# Reshaping an antibody against a Caenorhabditis Ig-like domain

The surface this antibody covers is mostly β-strand, edged by loops, with acidic and basic side chains set among aromatic and aliphatic ones. It belongs to an Ig-like domain-containing protein from Caenorhabditis, and the binder is an Fv, a pair of heavy-chain and light-chain variable domains.

Target: MDFTDHTVGSPVINRSSYFKQDFRLGYKLKLFCEASGSPRPAIVWYHRGVQVDPDHNRTIRNTMHGTTIASYLDIDPSSIGDKGEYECVATNGKGSRVKKFLTDYQY

Starting Fv: VH: QVQLVQSEAEVKKPGSSVKVSCKASGGTYNGFIMSWVRQAPGQGLEWMGGILYVFGVANYAQKFQGRVTITADKSTSTAYMELSSLRSEDTAVYYCARMALSKMSLDPDAGDYWGQGTLVTVSS VL: DIQMTQSPSSLSASVGDRVTITCRASQSVDYNLNWYQQKPGKAPKLLIYAASFLDSGVPSRFSGSGSGTDFTLTISSLQPEDFATYYCQQDLDLFYTFGQGTKVEIK

Predicted structure:
């Protein structure tokens, strides 16, 4: 009901990592988000309120198939600063959706 | 310090439309949704919709879909909410609220900020 | 839209009392549950985000718990400034919903 009340073609997040994502320091932290829409959405990642830009230890890989985009945020090696809130924002001209994650390290 | 200043109270006739403005001052943080929340006299808070500011894309609560339009003008740092086909039950205080996508942000401008509210009275 | 139901609708309490307010979501919102405080004639103020994290400057007598569909706001020792109306709000996605509110009054 709630997710069917939106504008036709607006994004829907089909699959994602779970909300809580623990990681081991120095090992890979992986987050995943897949969205569909018409037109196909773009996905943008946020960490602690700042858009994630790829760098030497952060990669974003997107794969597209029809109206679907799957986005993978890999952080390798992970560090203490990689804990906290993450969001994947899926948007097209018809609407937007978000999936949120909270990460913390174990070790 | 971020401030949200809303347009003045309005009295409207049934069947008309109202457009409330919300001007932001201070700060350059943009990782937020600008929400519109109304409150009828003696009633609770009701989310109407919001615009994801960076992308200029709005989402609407089902109850208001088709009657509300939310827009933003980045050049003036002003958001707008227009509600059409007004009825007496639309009499309420209308708040704009800048709600950060991430509450744990280290940016001092990133918090939640609310406007002062705009009373819209719908009467014959 | 996801419906949020608060309980009780109102309560009377004395300074120093422990106050508990509950919030139930019509479907799982994971940890995406905020608590707001509103005093008469004022805009709401964020108290708690992500079910259990205090917003900056919020006194430690406030606490939040829960996940999924059932959430609790607790005030461990009620103070005179805590007489207000409290709202839960889900932000699972970019389609927000408030609970009906719980008014906390002086006994």
């Amino acid at each position: 009901m709630d997710f069917t009340d939106h504008t036709v073609g607006s994004p829907v997040i089909n699959r994602s990592s779970y909300f809580k994502q623990d990681f081991r320091l120095g090992y890979k932290l992986k987050l995943f988000c897949e969205a569909s829409g018409s037109p196909r959405p773009a996905i943008v990642w946020y960490h602690r309120g700042v858009q994630v830009d790829p760098d030497h230890n952060r990669t974003i890989r997107n794969t597209m198939h029809g109206t679907t985009i799957a986005s993978y945020l890999d952080i390798d090696p992970s560090s203490i600063g990689d804990k906290g809130e993450y969001e994947c924002v899926a948007t097209n001209g018809k609407g937007s959706r978000v999936k949120k994650f909270l990460t913390d390290y174990q070790y | 310090q971020v401030q949200l200043v809303q347009s003045e109270a309005e009295v409207k006739k049934p069947g008309s439309s109202v457009k409330v403005s919300c001007k932001a001052s201070g700060g350059t943080y943009n990782g937020f949704i600008m929400s519109w929340v109304r409150q009828a006299p003696g009633q609770g808070l009701e989310w109407m919709g919001g615009i994801l500011y960076v992308f200029g894309v709005a989402n609407y609560a089902q109850k208001f879909q088709g009657r509300v339009t939310i827009t933003a003008d980045k050049s003036t740092s002003t958001a707008y909410m227009e509600l059409s086909s007004l009825r007496s039950e639309d009499t309420a205080v209308y708040y704009c609220a800048r709600m950060a996508l991430s509450k744990m942000s280290l940016d001092p401008d990133a918090g939640d900020y609310w406007g002062q509210g705009t009373l819209v009275t719908v009467s014959s | 839209d996801i419906q949020m139901t608060q309980s009780p609708s109102s309560l009377s309490a004395s300074v120093g009392d422990r106050v508990t307010i509950t919030c139930r979501a019509s479907q799982s919102v994971d940890y995406n549950l905020n608590w707001y405080q509103q005093k008469p004639g004022k805009a709401p103020k964020l108290l708690i985000y992500a079910a259990s994290f205090l917003d900056s400057g919020v006194p430690s007598r406030f606490s939040g718990s829960g996940s999924g569909t059932d959430f609790t706001l607790t005030i461990s020792s009620l103070q005179p400034e805590d007489f207000a109306t409290y709202y839960c709000q889900q932000d699972l996605d970019l389609f927000y919903t408030f609970g009906q509110g719980t008014k906390v009054e002086i006994k």

Residues are numbered sequentially along each chain, not by an antibody scheme. All structures and binding changes here come from a prediction model, and none are lab measurements. Each mutant is built on the running best and compared with it.

## Light-chain L94M

With light-chain L94M, computed binding stays about level. In CDR-L3, Leu94 lies against target Ser96, Arg97 and Val98, and the similarly hydrophobic methionine covers the same three. Neighbouring light-chain Asp93 loses its hydrogen bond to the target Val98 backbone. The starting design remains the running best.

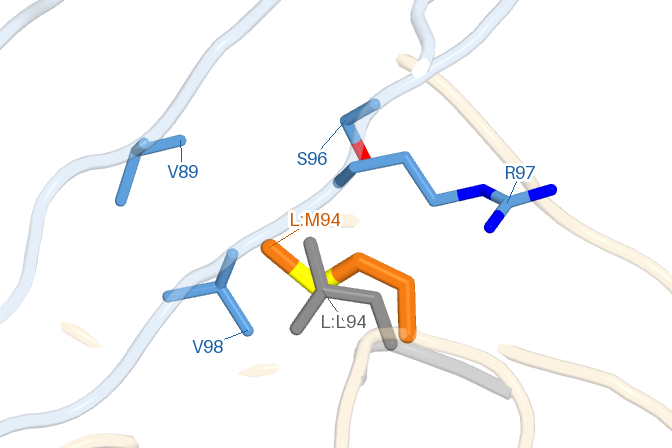
Light-chain L94M beside target Ser96, Arg97 and Val98, with the old side chain in gray, the new one in orange and target residues in blue. These views use one predicted model apiece and draw its polar contacts as dashes; a bond that most other predictions lack is treated as absent in the text.

## Light-chain Y31F

Light-chain Y31F has a roughly neutral predicted effect. Either ring at this CDR-L1 position rests on target Phe19 and Lys20, so the tyrosine hydroxyl appears dispensable. The replacement is not kept.

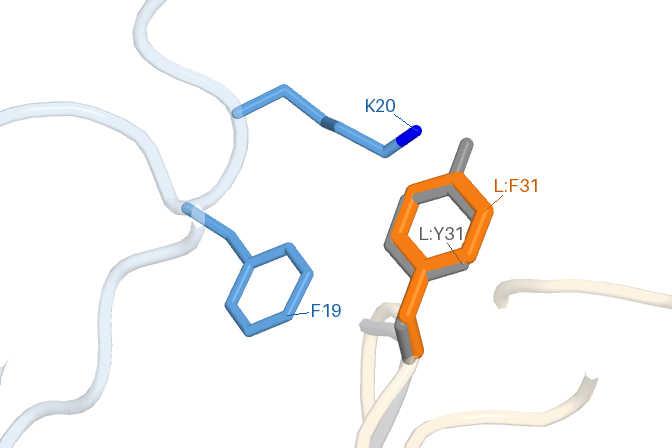
Light-chain Y31F with target Phe19 and Lys20.

## Heavy-chain F55G

Heavy-chain F55G makes the modelled interaction weaker. Phe55, in CDR-H2, covers target Val44, Val89 and Thr91, whereas glycine makes no lasting contact. These β-branched residues form a largely nonpolar patch, and uncovering it probably explains the loss. Phenylalanine stays.

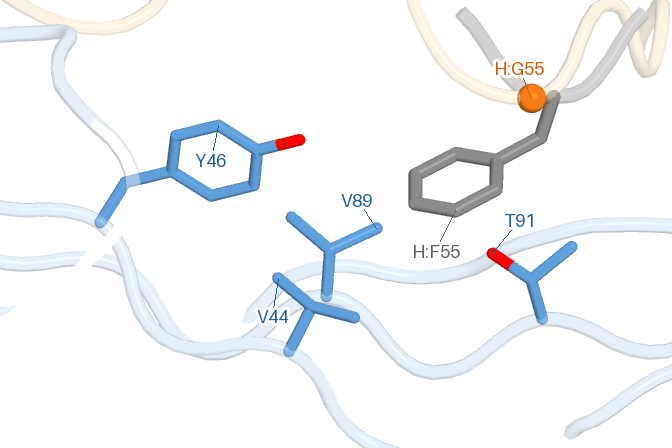
Heavy-chain F55G with target Val44, Tyr46, Val89 and Thr91.

## Heavy-chain V54L and A58V

The mutant combining heavy-chain V54L and A58V is less likely to bind, by the model. Both CDR-H2 positions only graze the target: residue 54 at Tyr46 (plus Gln51 once it is leucine), and residue 58 at Gly95. Light-chain Asp93 loses its hydrogen bond to target Val98, but that also happens harmlessly with L94M. The contacts leave the decline unexplained, and the pair is dropped.

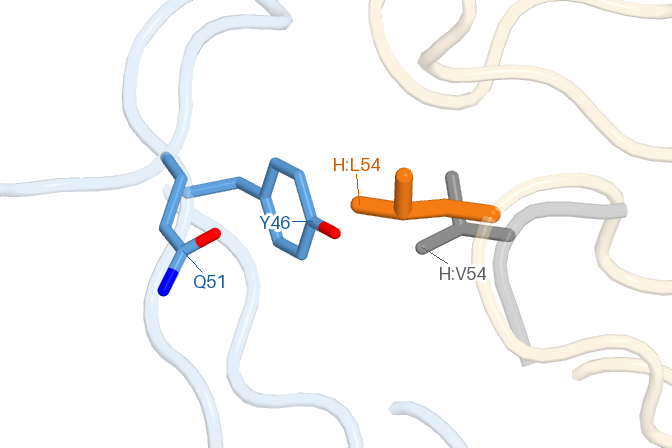
Heavy-chain V54L with target Tyr46 and Gln51.

## Light-chain Q27F and L94E

Light-chain Q27F with L94E sends computed binding sharply down. Beforehand, Gln27 in CDR-L1 just brushes target Phe3, and Leu94 sits on target Ser96, Arg97 and Val98. Afterwards, the model cannot place the antibody reliably. A carboxylate may be costly to bury where leucine was, but either replacement could be responsible. Neither is kept.

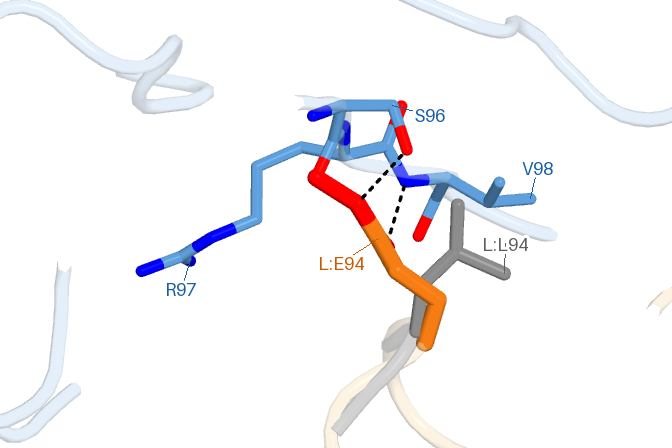
Light-chain L94E with target Ser96, Arg97 and Val98.

## Light-chain D91Y

Light-chain D91Y leaves the modelled interaction much as it was. Asp91, in CDR-L3, holds target Lys100 through a salt bridge and a backbone hydrogen bond. Tyrosine instead leans against that lysine, while the backbone of heavy-chain Leu101 picks up a hydrogen bond to it. The trade seems even, and aspartate stays.

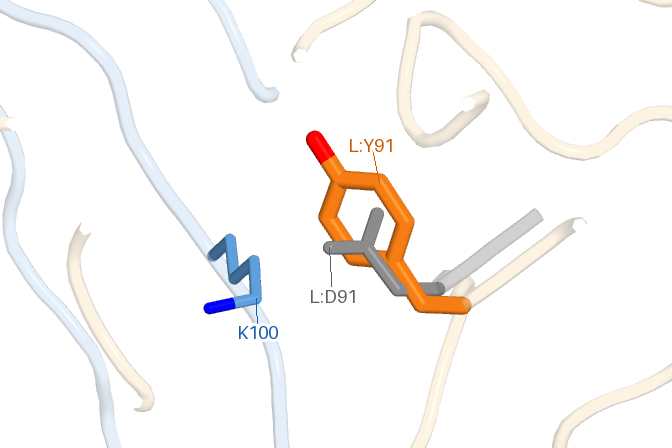
Light-chain D91Y with target Lys100.

## Heavy-chain Y29P and light-chain Y31W

For heavy-chain Y29P with light-chain Y31W, the predicted effect is positive. Proline gives up the packing and hydrogen bond that Tyr29, in CDR-H1, made with target Gly49. Tryptophan keeps the contact with target Phe19 and Lys20, and light-chain Asn32 now touches Phe19 too. Heavy-chain Ser102 trades its hydrogen bond to target Glu85 for one to Glu87, and light-chain Phe95 leaves target His6.

The broader ring may cover its site better, or proline may stiffen its loop; the two are not tested separately. This mutant becomes the running best.

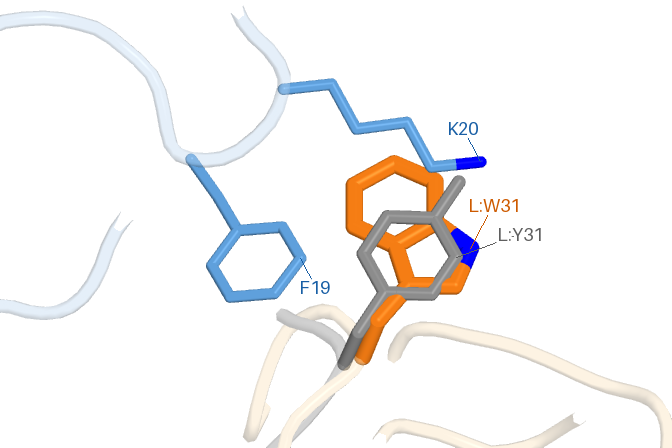
Light-chain Y31W with target Phe19 and Lys20.

## Heavy-chain S102Y

Heavy-chain S102Y makes the modelled interaction far weaker. Ser102, in CDR-H3, nestles against target Arg48 and Glu85 and hydrogen-bonds to Glu87 and the Gly49 backbone. Tyrosine touches Arg48, Gly49 and Glu85 but makes neither bond. Its hydroxyl, at the far end of a ring, is probably misplaced for this compact polar site. Serine stays.

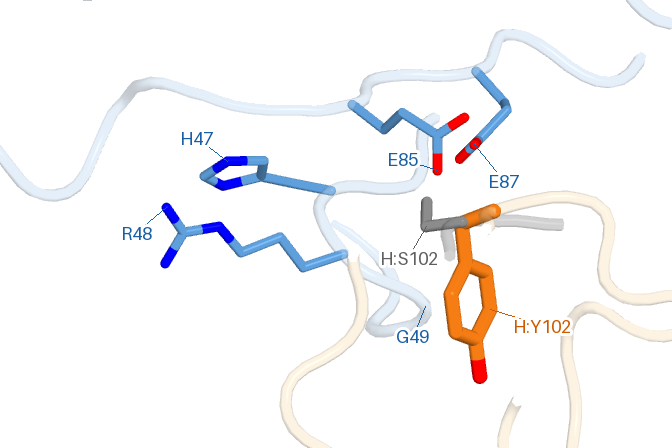
Heavy-chain S102Y with target Arg48, Gly49, Glu85 and Glu87.

## Heavy-chain G31L

Computed binding goes up with heavy-chain G31L. Glycine at this CDR-H1 position hardly reaches target Tyr46 and Gly49, while leucine settles against the Tyr46 ring, plausibly burying more nonpolar surface.

Other contacts shift too. Heavy-chain Leu106 gains packing and a backbone hydrogen bond with target Arg48, and heavy-chain Ser102 bonds to target Glu85 again. Heavy-chain Asn59 and Leu101 let go of target Ser96 and Glu87, respectively. Leu31 joins the running best.

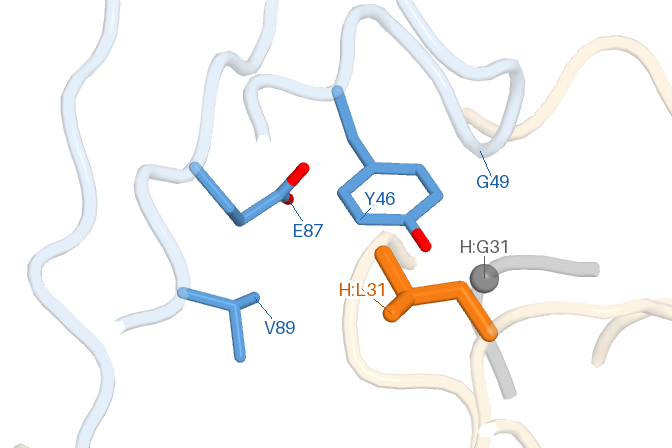
Heavy-chain G31L with target Tyr46, Gly49, Glu87 and Val89.

## Heavy-chain L106D and light-chain L94S

Heavy-chain L106D with light-chain L94S is about as likely to bind as the running best, by the model. In CDR-H3, aspartate loses Leu106's hold on target Arg48 and finds no stable partner. Serine exchanges Leu94's packing for a hydrogen bond to the target Ser96 backbone.

Heavy-chain Ser105 and light-chain Asp93 each lose a hydrogen bond, while heavy-chain Leu31 adds contacts with target Gly49 and Val89, and heavy-chain Phe55 reaches target Tyr46. Gains and losses may cancel, and the pair is set aside.

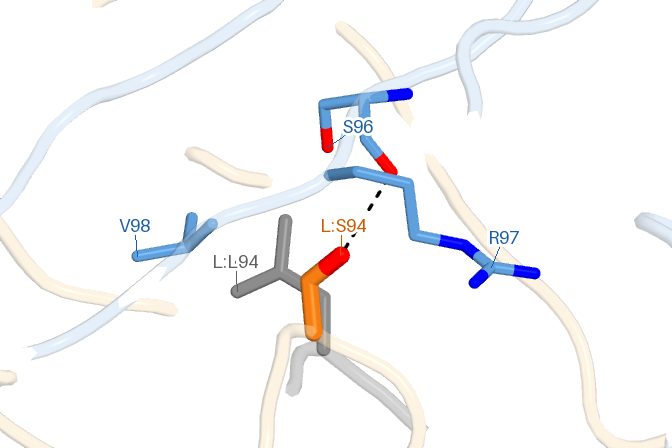
Light-chain L94S with target Ser96, Arg97 and Val98.

## Heavy-chain S102T and L106K

Computed binding barely moves with heavy-chain S102T and L106K. Threonine stays against target Arg48 and hydrogen-bonds to Glu87 and the Gly49 backbone in place of Glu85, suggesting that another small hydroxyl side chain fits. Lysine loses Leu106's contacts with target Arg48, whose positive charge it shares. The running best is unchanged.

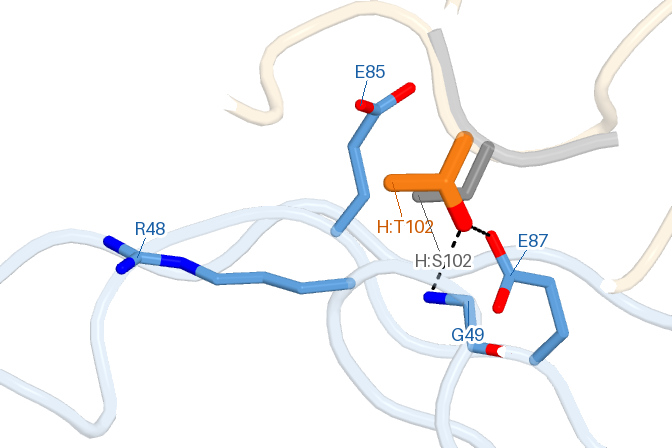
Heavy-chain S102T with target Arg48, Gly49, Glu85 and Glu87.

## Heavy-chain S105Y and light-chain D91Y

The predicted effect of heavy-chain S105Y with light-chain D91Y is negative. Ser105, in CDR-H3, hydrogen-bonds to the target Arg48 backbone, but tyrosine finds no consistent contact. Tyr91 keeps the backbone bond to target Lys100 and swaps the salt bridge for packing. Light-chain Asp30 also loses its salt bridge to target Lys99, and light-chain Phe53 leaves target Leu102.

Since D91Y alone is neutral on the starting design, suspicion falls on the bulk at 105, though the background has changed. Both are discarded.

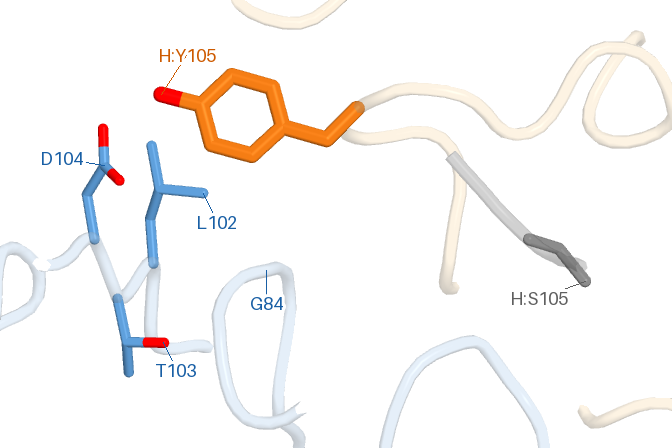
Heavy-chain S105Y near target Gly84, Leu102, Thr103 and Asp104, with the old binder laid onto the new pose.

## Heavy-chain L31E and S102L

With heavy-chain L31E and S102L, the antibody is much less likely to bind, by the model. Glutamate still lies on target Tyr46. Leucine at 102 spreads across target Tyr46, Arg48, Glu85, Tyr86 and Glu87, but cannot make serine's hydrogen bond to Glu85.

Covering carboxylates without a polar partner is often costly, which would fit S102Y too, though the new charge at 31 may share the blame. Neither is carried forward.

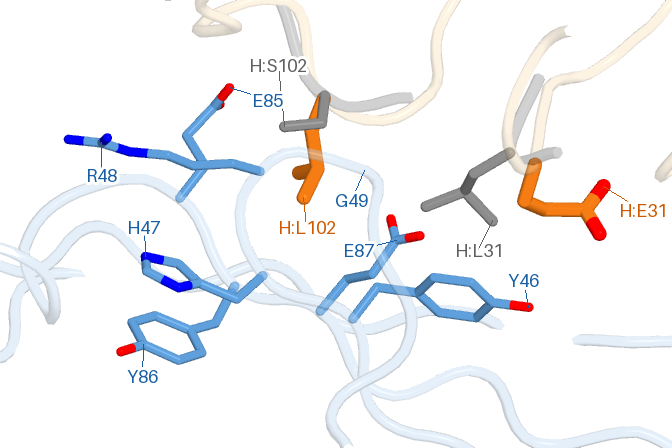
Heavy-chain S102L and L31E with target Tyr46, Arg48, Glu85, Tyr86 and Glu87.

## Heavy-chain L106D and light-chain L94V

The modelled interaction gets stronger with heavy-chain L106D and light-chain L94V. Aspartate replaces leucine's packing and backbone bond to target Arg48 with a salt bridge. Valine narrows the contact at 94 to target Val98. Heavy-chain Ser105 loses its hydrogen bond, while heavy-chain Leu31 and Phe55 gain the same contacts as in the L106D and L94S mutant.

The two mutants differ only at 94, so valine outdoes serine in this setting, perhaps by preserving nonpolar contact. What aspartate contributes alone is unknown. This pair enters the running best.

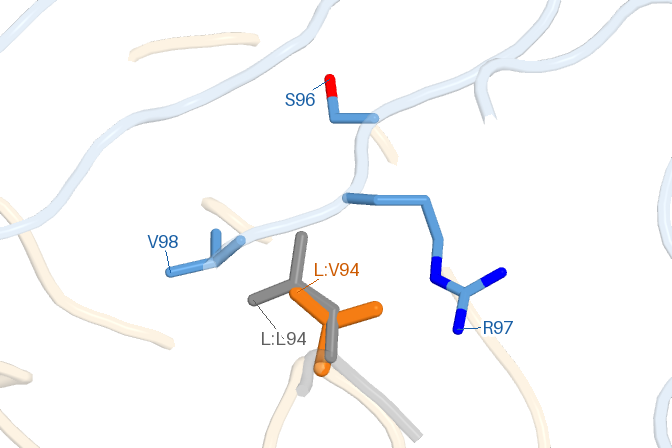
Light-chain L94V with target Ser96, Arg97 and Val98.

## Heavy-chain L31H

Heavy-chain L31H brings computed binding down. Leu31 now touches target Tyr46, Glu87 and Val89 and shares a backbone hydrogen bond with Gly49. Histidine contacts Tyr46 and Gly49 and hydrogen-bonds to Glu87, but loses Val89 and the backbone bond. Heavy-chain Leu101 also leaves target Glu87 and Val98. New hydrogen bonds, including those from heavy-chain Asn59 and Ser105, apparently do not repay the lost packing, so leucine stays.

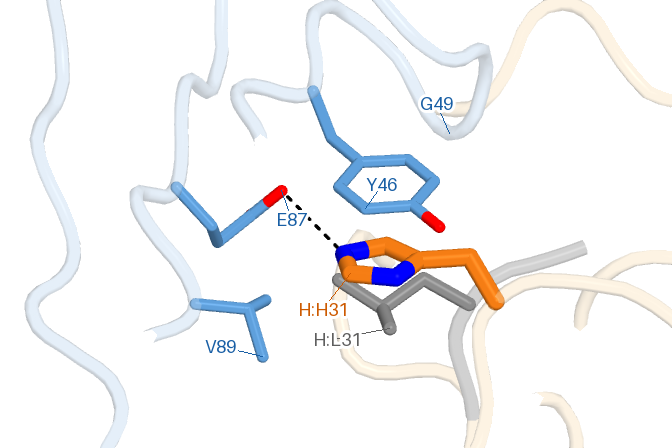
Heavy-chain L31H with target Tyr46, Gly49, Glu87 and Val89.

## What this target wants

The best design overall carries heavy-chain Y29P, G31L and L106D with light-chain Y31W and L94V. Its computed binding is far above that of the starting design, and its interface is predicted with confidence.

Final Fv: VH: QVQLVQSEAEVKKPGSSVKVSCKASGGTPNLFIMSWVRQAPGQGLEWMGGILYVFGVANYAQKFQGRVTITADKSTSTAYMELSSLRSEDTAVYYCARMALSKMSDDPDAGDYWGQGTLVTVSS VL: DIQMTQSPSSLSASVGDRVTITCRASQSVDWNLNWYQQKPGKAPKLLIYAASFLDSGVPSRFSGSGSGTDFTLTISSLQPEDFATYYCQQDLDVFYTFGQGTKVEIK

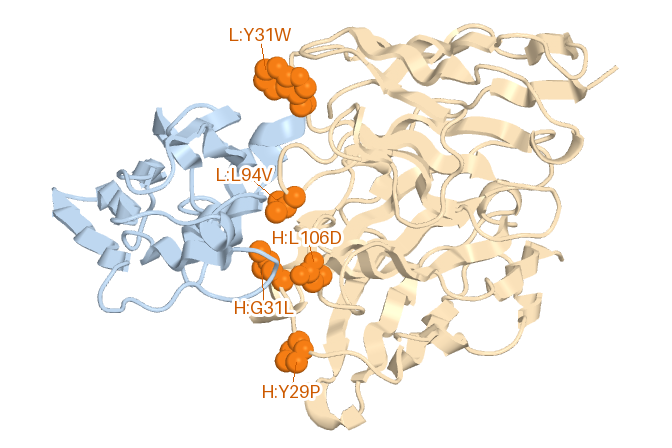
The final complex, with the target in pale blue, the binder in pale orange and side chains that differ from the start as orange spheres.

The predictions favor hydrophobic cover over target Val44, Tyr46, Val89 and Thr91, supplied by heavy-chain Phe55 and Leu31. They also favor a small hydroxyl side chain at heavy-chain 102, beside target Glu85 and Glu87. On the light chain, the best design places an aromatic at 31 against target Phe19 and Lys20, and a compact valine at 94 against target Val98.

Aspartates meet the target's basic residues: heavy-chain Asp106 pairs with Arg48, and light-chain Asp30, Asp91 and Asp93 with Lys99, Lys100 and Arg97. The salt bridge from Asp91, at least, appears replaceable.

The predictions argue against stripping the ring from heavy-chain 55, putting histidine at heavy-chain 31, or adding bulk at heavy-chain 102. On evidence from paired replacements only, they also discourage tyrosine at heavy-chain 105 and glutamate at heavy-chain 31 or light-chain 94.